# Fitting a minibinder to the iron-only hydrogenase system regulator

This site on the bacterial iron-only hydrogenase system regulator posed a mixed chemical problem. Charged, polar and greasy side chains lay close together across strands, helices and a loop, so a binder had to cover nonpolar surface while compensating polar groups for the water they lost.

Target sequence: MKKIVILGIHITNIVKDAVIVQDILTKFGCSIKTRLGLHDIEEDYTQTKRLILLELSGDEDEMQKLENELLKIEGLEVQKMTF

Starting binder, 94 residues: GKVLKVSISPSRSGLENEDVKYLARVAVEAAEKIAKEGEKDENKGLNQILEIFEKEAVKRKFNLIDLQTKNSLILFLKDKEGESILIRFEYVDN

Structure prediction before any mutation:
Amino acid sequence: MKKIVILGIHITNIVKDAVIVQDILTKFGCSIKTRLGLHDIEEDYTQTKRLILLELSGDEDEMQKLENELLKIEGLEVQKMTF
Amino acid sequence: GKVLKVSISPSRSGLENEDVKYLARVAVEAAEKIAKEGEKDENKGLNQILEIFEKEAVKRKFNLIDLQTKNSLILFLKDKEGESILIRFEYVDN
Repeated sequence: MKKIVILGIHITNIVKDAVIVQDILTKFGCSIKTRLGLHDIEEDYTQTKRLILLELSGDEDEMQKLENELLKIEGLEVQKMTF
Repeated sequence: GKVLKVSISPSRSGLENEDVKYLARVAVEAAEKIAKEGEKDENKGLNQILEIFEKEAVKRKFNLIDLQTKNSLILFLKDKEGESILIRFEYVDN
């Protein structure tokens, strides 16, 4: 009964939130098997938006702690997919 | 120990593009900086490199796709005109 767990993280205030998110991802690095980051600088915006997809692995309690830490960041969009 | 390997693959027309050549130079310099600083945590080393390229992508108006595992970082940068560069950082045994 092996589950695939993906977290999707959407950062809209990259100046404020990128450092905080990066610190959390570093802290939980053992739970992250693969990280995909998408950075779109189209349309002459002064702001950038960032989408991060994480393939999680390892201890389910640590995965839950990672998700919980991300959810504490107000305004950060977090979605989980489990297969 | 481990050494940090850098592989750089610009688009064919990107070899003549000044921003693409600059990004290639940044890749070499970033790897040299990490090696000189003696950072032993591979994940932290790759994250420092990613931070450099996140800033450079904004400055040069390149879209950035990054893919990171525990010991590797692949960066694909593409501007609006289609010029692109693929950069791979990987810690390898030796």

All structures and outcomes here were predicted by computer, and binding was never measured. Residues belong to the binder unless identified as the target's.

## Trial 1: Ala57Ser

Ala57, in helix 3, only grazed target Ile41. With serine there, predicted binding was about the same, and the starting design remained the running best. Ser57 grazed the same residue, suggesting that its hydroxyl added little.

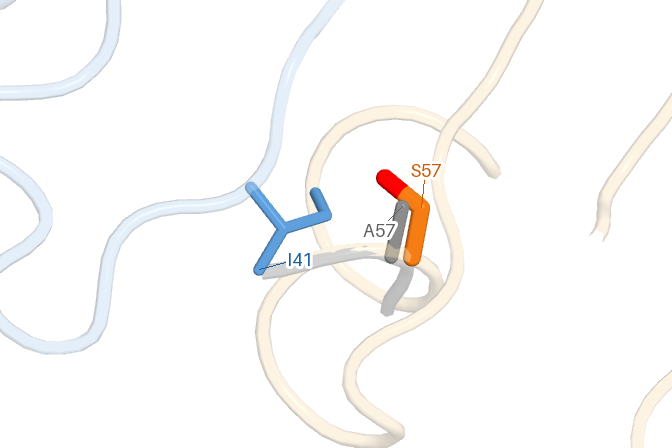
Ala57Ser beside target Ile41, with the old side chain gray, the new one orange and target residues blue. The close-ups each come from a single predicted structure, whose polar contacts are dashed; the description keeps to bonds found in a majority of the models.

## Trial 2: Leu50Trp, Leu64Gln, Gln68Leu

Leu50 in helix 3 brushed target Arg35. In strand 2, Leu64 and Gln68 made backbone hydrogen bonds with target His39 and Arg35, respectively. The variant was neither a better nor a poorer predicted binder and was set aside. Both backbone bonds survived, and Gln64 rested against target His39 as leucine had, which may explain the tolerance.

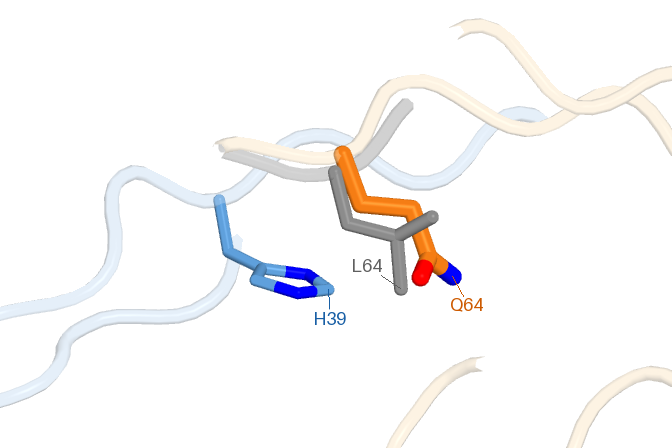
Leu64Gln beside target His39.

## Trial 3: Asp66Tyr

Asp66, in strand 2, hydrogen-bonded to target Gly37 and His39. Tyrosine gave a better predicted binder, which became the running best. It kept the backbone pairing, hydrogen-bonded to target Arg35, and lay across target Arg35, Leu36, Gly37 and His39. The ring's broader coverage probably helped in this setting.

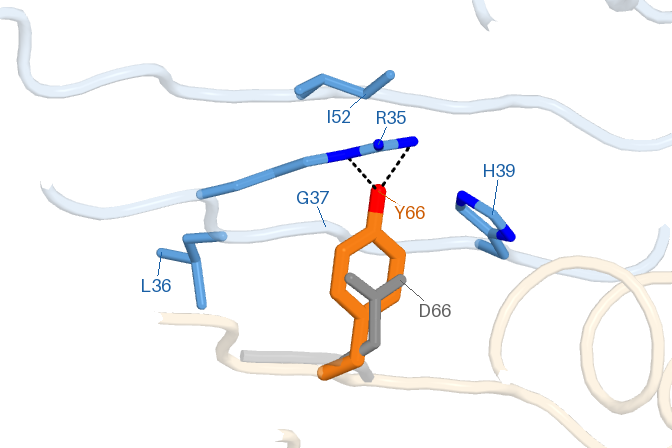
Asp66Tyr with target Arg35, Leu36, Gly37 and His39.

## Trial 4: Lys61Tyr, Phe62Val, Leu64Lys

Loop residue Lys61 leaned on target Tyr45, Phe62 skimmed target Ile41, and Leu64 sat against target His39. This far poorer predicted binder was discarded. It could not be placed reliably on the target, so no contacts explained the loss.

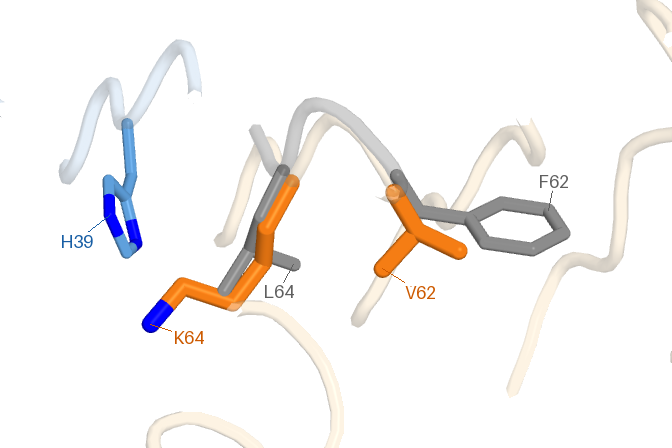
Leu64Lys and Phe62Val with target His39.

## Trial 5: Glu51Asp, Tyr66Glu, Lys70Val

Glu51 in helix 3 touched target Gln22, Tyr66 covered the target strand, and loop residue Lys70 hydrogen-bonded to the backbone of target Gly29, Cys30 and Ile32. The result was a much poorer predicted binder, and the running best stood. Glu66 formed a salt bridge with target Arg35 but covered less surface, Asp51 had no stable contact, and Val70 lost the lysine's hydrogen bonds. Any of these losses could have mattered.

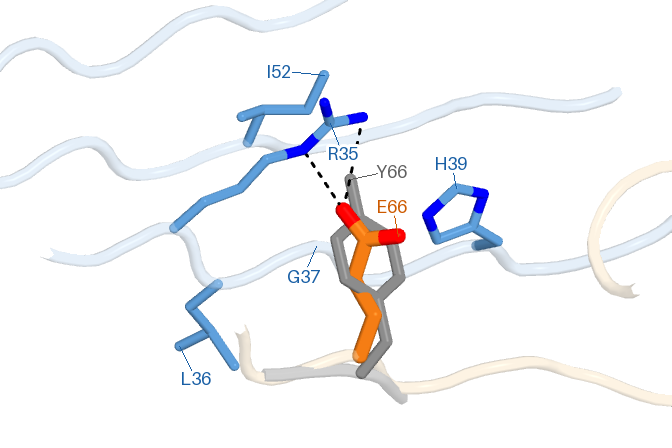
Tyr66Glu with target Arg35, Leu36, Gly37 and His39.

## Trial 6: Leu64Gly

Leu64 met target His39 through both backbone pairing and packing. Removing its side chain made a far poorer predicted binder, which was dropped. The backbone bond persisted, but the packing vanished, as did the bond from Lys70 to target Gly29. Pairing alone was apparently insufficient, and flexible glycine may also have loosened the strand.

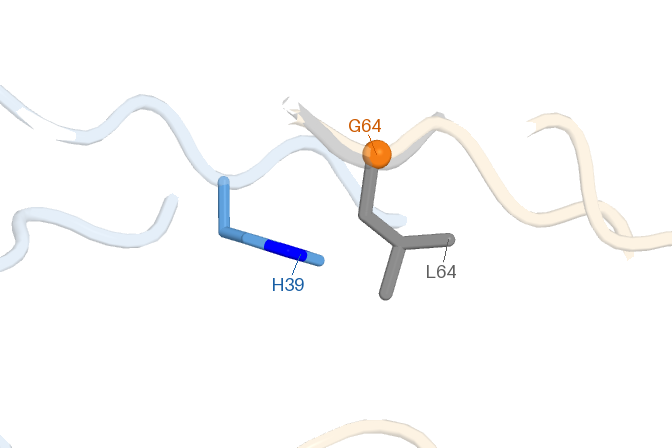
Leu64Gly beside target His39.

## Trial 7: Asn43Glu, Lys61Ser, Tyr66Ala

Asn43 in helix 3 lightly touched target Thr26 and Gly29, Lys61 met target Tyr45, and Tyr66 spanned the target strand. Together the mutations produced a much poorer predicted binder and were not kept. Glu43 settled against target Gly29, but Ser61 lost target Tyr45 and Ala66 retained only its backbone bond. Shrinking two contacting side chains plausibly cost too much packing.

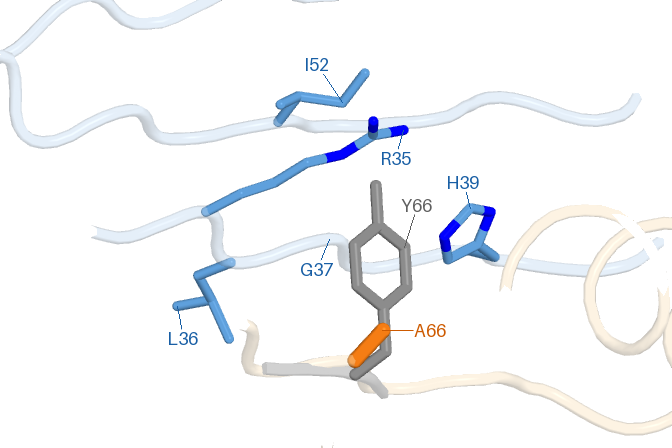
Tyr66Ala with target Arg35, Leu36, Gly37 and His39.

## Trial 8: Glu54Ile, Ala57Ser, Lys61Arg

Glu54 in helix 3 lay against target His39, Ala57 grazed target Ile41, and Lys61 rested on target Tyr45. The variant was a better predicted binder, and all three mutations were carried forward. Ile54 still met target His39, while Ser57 and Arg61 brushed target Ile41. Elsewhere, Lys80 gained a salt bridge with target Glu43 and Lys70 lost its bond to target Ile32. Isoleucine is easier to bury than a charged glutamate, a possible reason for the gain, though it was not tested alone.

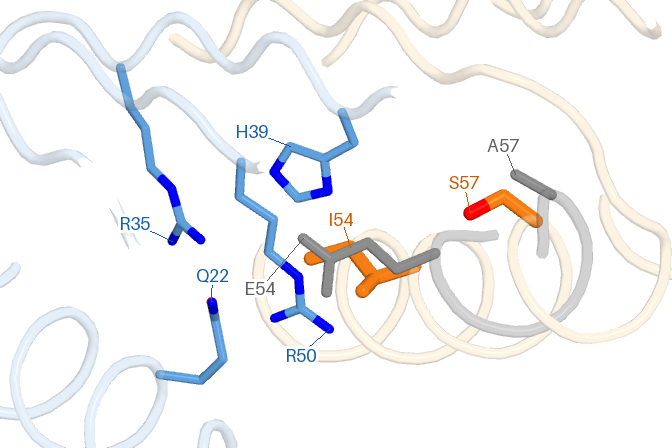
Glu54Ile and Ala57Ser with target Gln22, Arg35, His39 and Arg50.

## Trial 9: Glu51Ser, Gln68Met, Phe89Tyr

Glu51 touched target Gln22, Gln68 paired with the backbone of target Arg35, and Phe89 in strand 4 had no lasting target contact. A better predicted binder emerged and took over as the running best. Ser51 and Asn47 now hydrogen-bonded to target Gln22, Met68 added packing against target Arg35, and Tyr89 stayed off the interface. The small serine may have let helix 3 settle against the target, but the three contributions could not be separated.

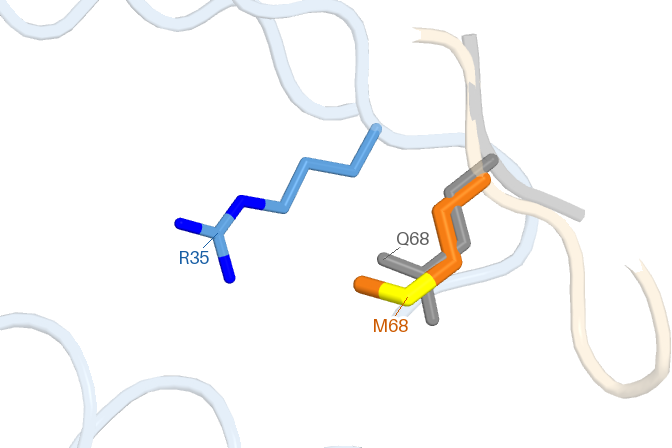
Gln68Met beside target Arg35.

## Trial 10: Arg61Lys

In the running best, Arg61 now lay against target Tyr45. Restoring lysine gave a comparable predicted binder, so arginine stayed. Lysine made the same contact, suggesting that either long, positive side chain suited the aromatic ring.

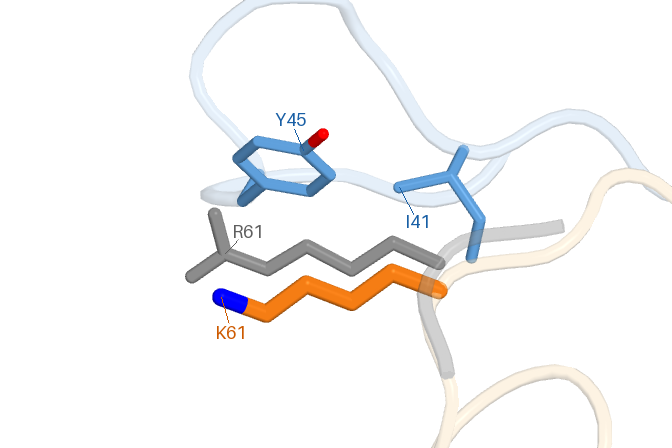
Arg61Lys with target Ile41 and Tyr45.

## Trial 11: Ser51Ile, Met68Ala, Lys70Tyr

Ser51 hydrogen-bonded to target Gln22, Met68 lay along target Arg35, and Lys70 bonded to the backbone of target Cys30. Replacing them yielded a far poorer predicted binder, which was rejected. No dependable arrangement of the complex emerged, so lost hydrogen bonds and packing were only a guess at the cause.

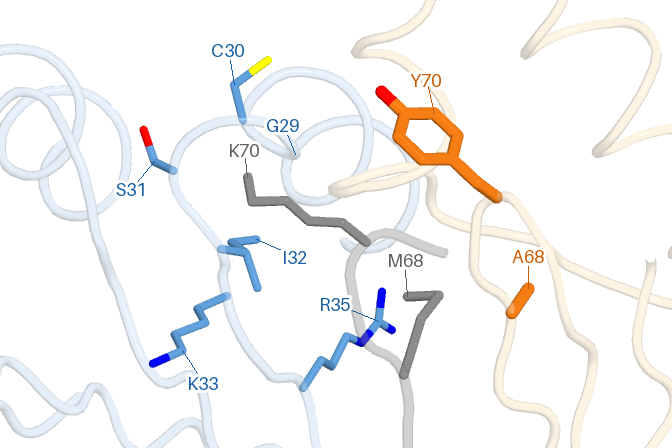
Lys70Tyr and Met68Ala, overlaid on the earlier design's pose, with target Gly29 through Lys33 and Arg35.

## Trial 12: Asn47Tyr, Ser51Tyr, Phe62Tyr

Asn47 in helix 3 hydrogen-bonded to target Gln22 and Arg35, Ser51 shared that glutamine, and Phe62 skimmed target Ile41. With three tyrosines, the design was a much poorer predicted binder and went no further. Tyr47 touched target Gln22, Leu25 and Arg35 without hydrogen bonds, Tyr51 just reached target Val19, and Tyr62 changed little. Bulky rings probably could not replace the compact polar network.

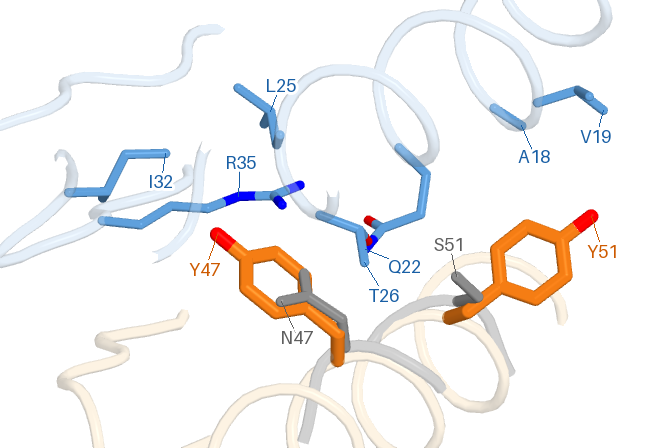
Asn47Tyr and Ser51Tyr with target Val19, Gln22, Leu25, Thr26 and Arg35.

## Trial 13: Ser51Asn

Ser51 offered a hydrogen bond to target Gln22. Asparagine left predicted binding essentially level, and serine was retained. Asn51 still touched the glutamine, but neither it nor Asn47 hydrogen-bonded there. Those bonds thus appeared dispensable, at least with a modestly sized polar replacement.

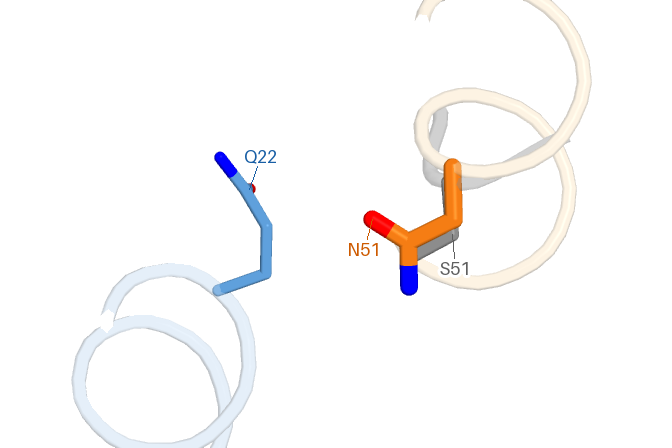
Ser51Asn beside target Gln22.

## Trial 14: Tyr66Asp

Tyr66 hydrogen-bonded to target Arg35 and also covered target Gly37 and His39. Returning to aspartate made a better predicted binder and a new running best. Asp66 bonded to the backbone of target Gly37 and formed a salt bridge with target Arg50, while Ile54 shifted onto target Gln22 and Arg50.

This reversed trial 3. In the starting design, Glu54 had held the salt bridge to that arginine, so its replacement may have freed the positive charge for Asp66. A residue can be worth retesting once its neighbors change.

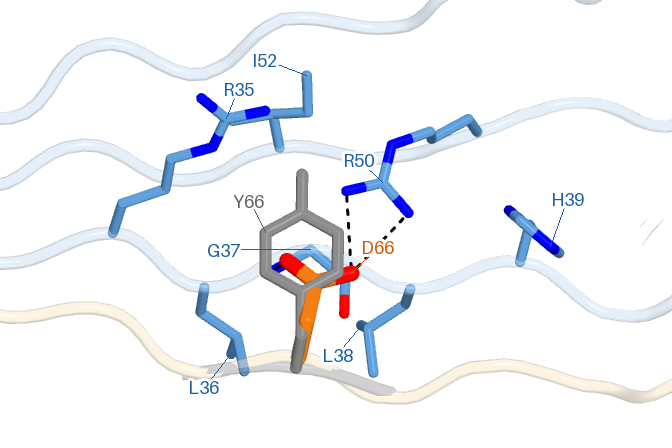
Tyr66Asp with target Arg35, Gly37, His39 and Arg50.

## Trial 15: Asn47Arg, Leu50Tyr, Phe62Trp

Asn47 bonded to target Gln22 and Arg35, Leu50 pressed against that glutamine, and Phe62 brushed target His39 and Ile41. The combination was a far poorer predicted binder and was abandoned. Its placement was too uncertain to interpret, though crowding or repulsion between Arg47 and target Arg35 was conceivable.

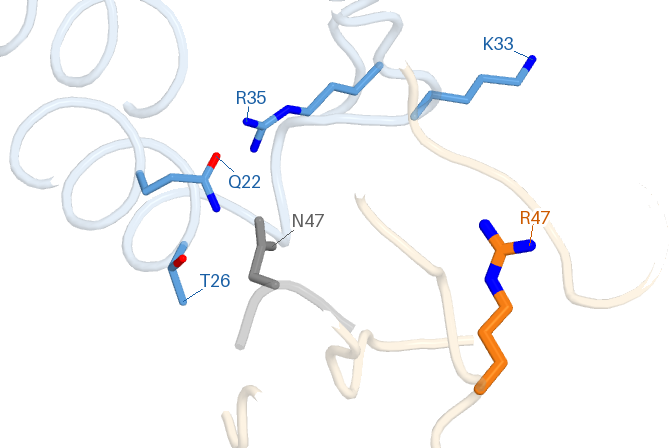
Asn47Arg, overlaid on the earlier design's pose, with target Gln22, Thr26, Lys33 and Arg35.

## Trial 16: Ser57Gln

Ser57 by now hydrogen-bonded to target His39. Glutamine made a poorer predicted binder, leaving the running best unchanged. It kept that bond and reached target Ile14, but Asn47 and Ser51 lost hydrogen bonds to the target. The longer side chain may have nudged helix 3 out of position.

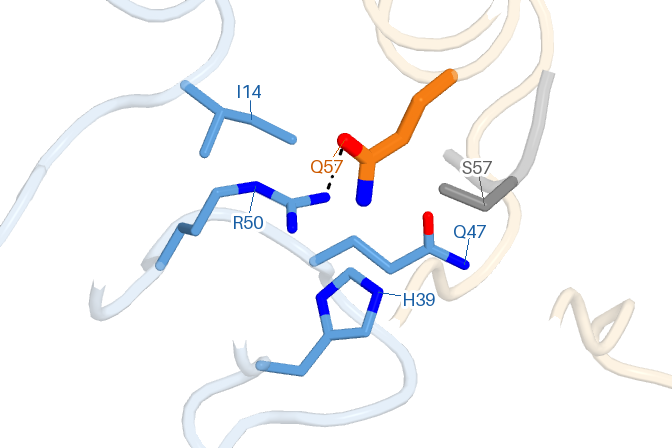
Ser57Gln with target Ile14, His39, Gln47 and Arg50.

## What this target wants

The best design came from trial 14 and was a far better predicted binder than the start, with a confidently modelled interface. It carried Glu51Ser, Glu54Ile, Ala57Ser, Lys61Arg, Gln68Met and Phe89Tyr.

Final sequence: GKVLKVSISPSRSGLENEDVKYLARVAVEAAEKIAKEGEKDENKGLNQILSIFIKESVKRRFNLIDLMTKNSLILFLKDKEGESILIRYEYVDN

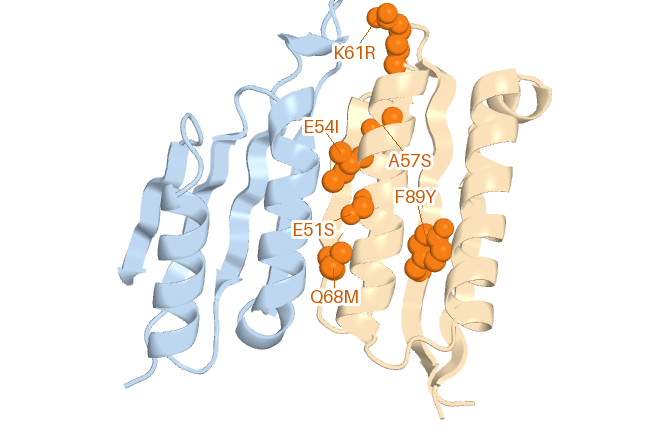
The final complex, with the target pale blue, the binder pale orange and side chains that differ from the start as orange spheres.

The predictions favor a binder strand whose positions 64, 66 and 68 pair with the backbone of target His39, Gly37 and Arg35. Position 64 needs a side chain that packs, such as leucine, and methionine fits at 68. At 66, aspartate is favored when it can reach target Arg50, while tyrosine did better in the starting context.

Along helix 3, they favor compact polar residues at 47 and 51 near target Gln22, nonpolar isoleucine at 54, and small serine at 57. In the loops, lysine or arginine at 61 suits target Tyr45, and Lys70 reaches the backbone of target Cys30. Several of these preferences rest on combined mutations.

The predictions argue against glycine at 64 and glutamine at 57 and, less certainly, against bulky residues at 47 and 51 or replacing Lys70.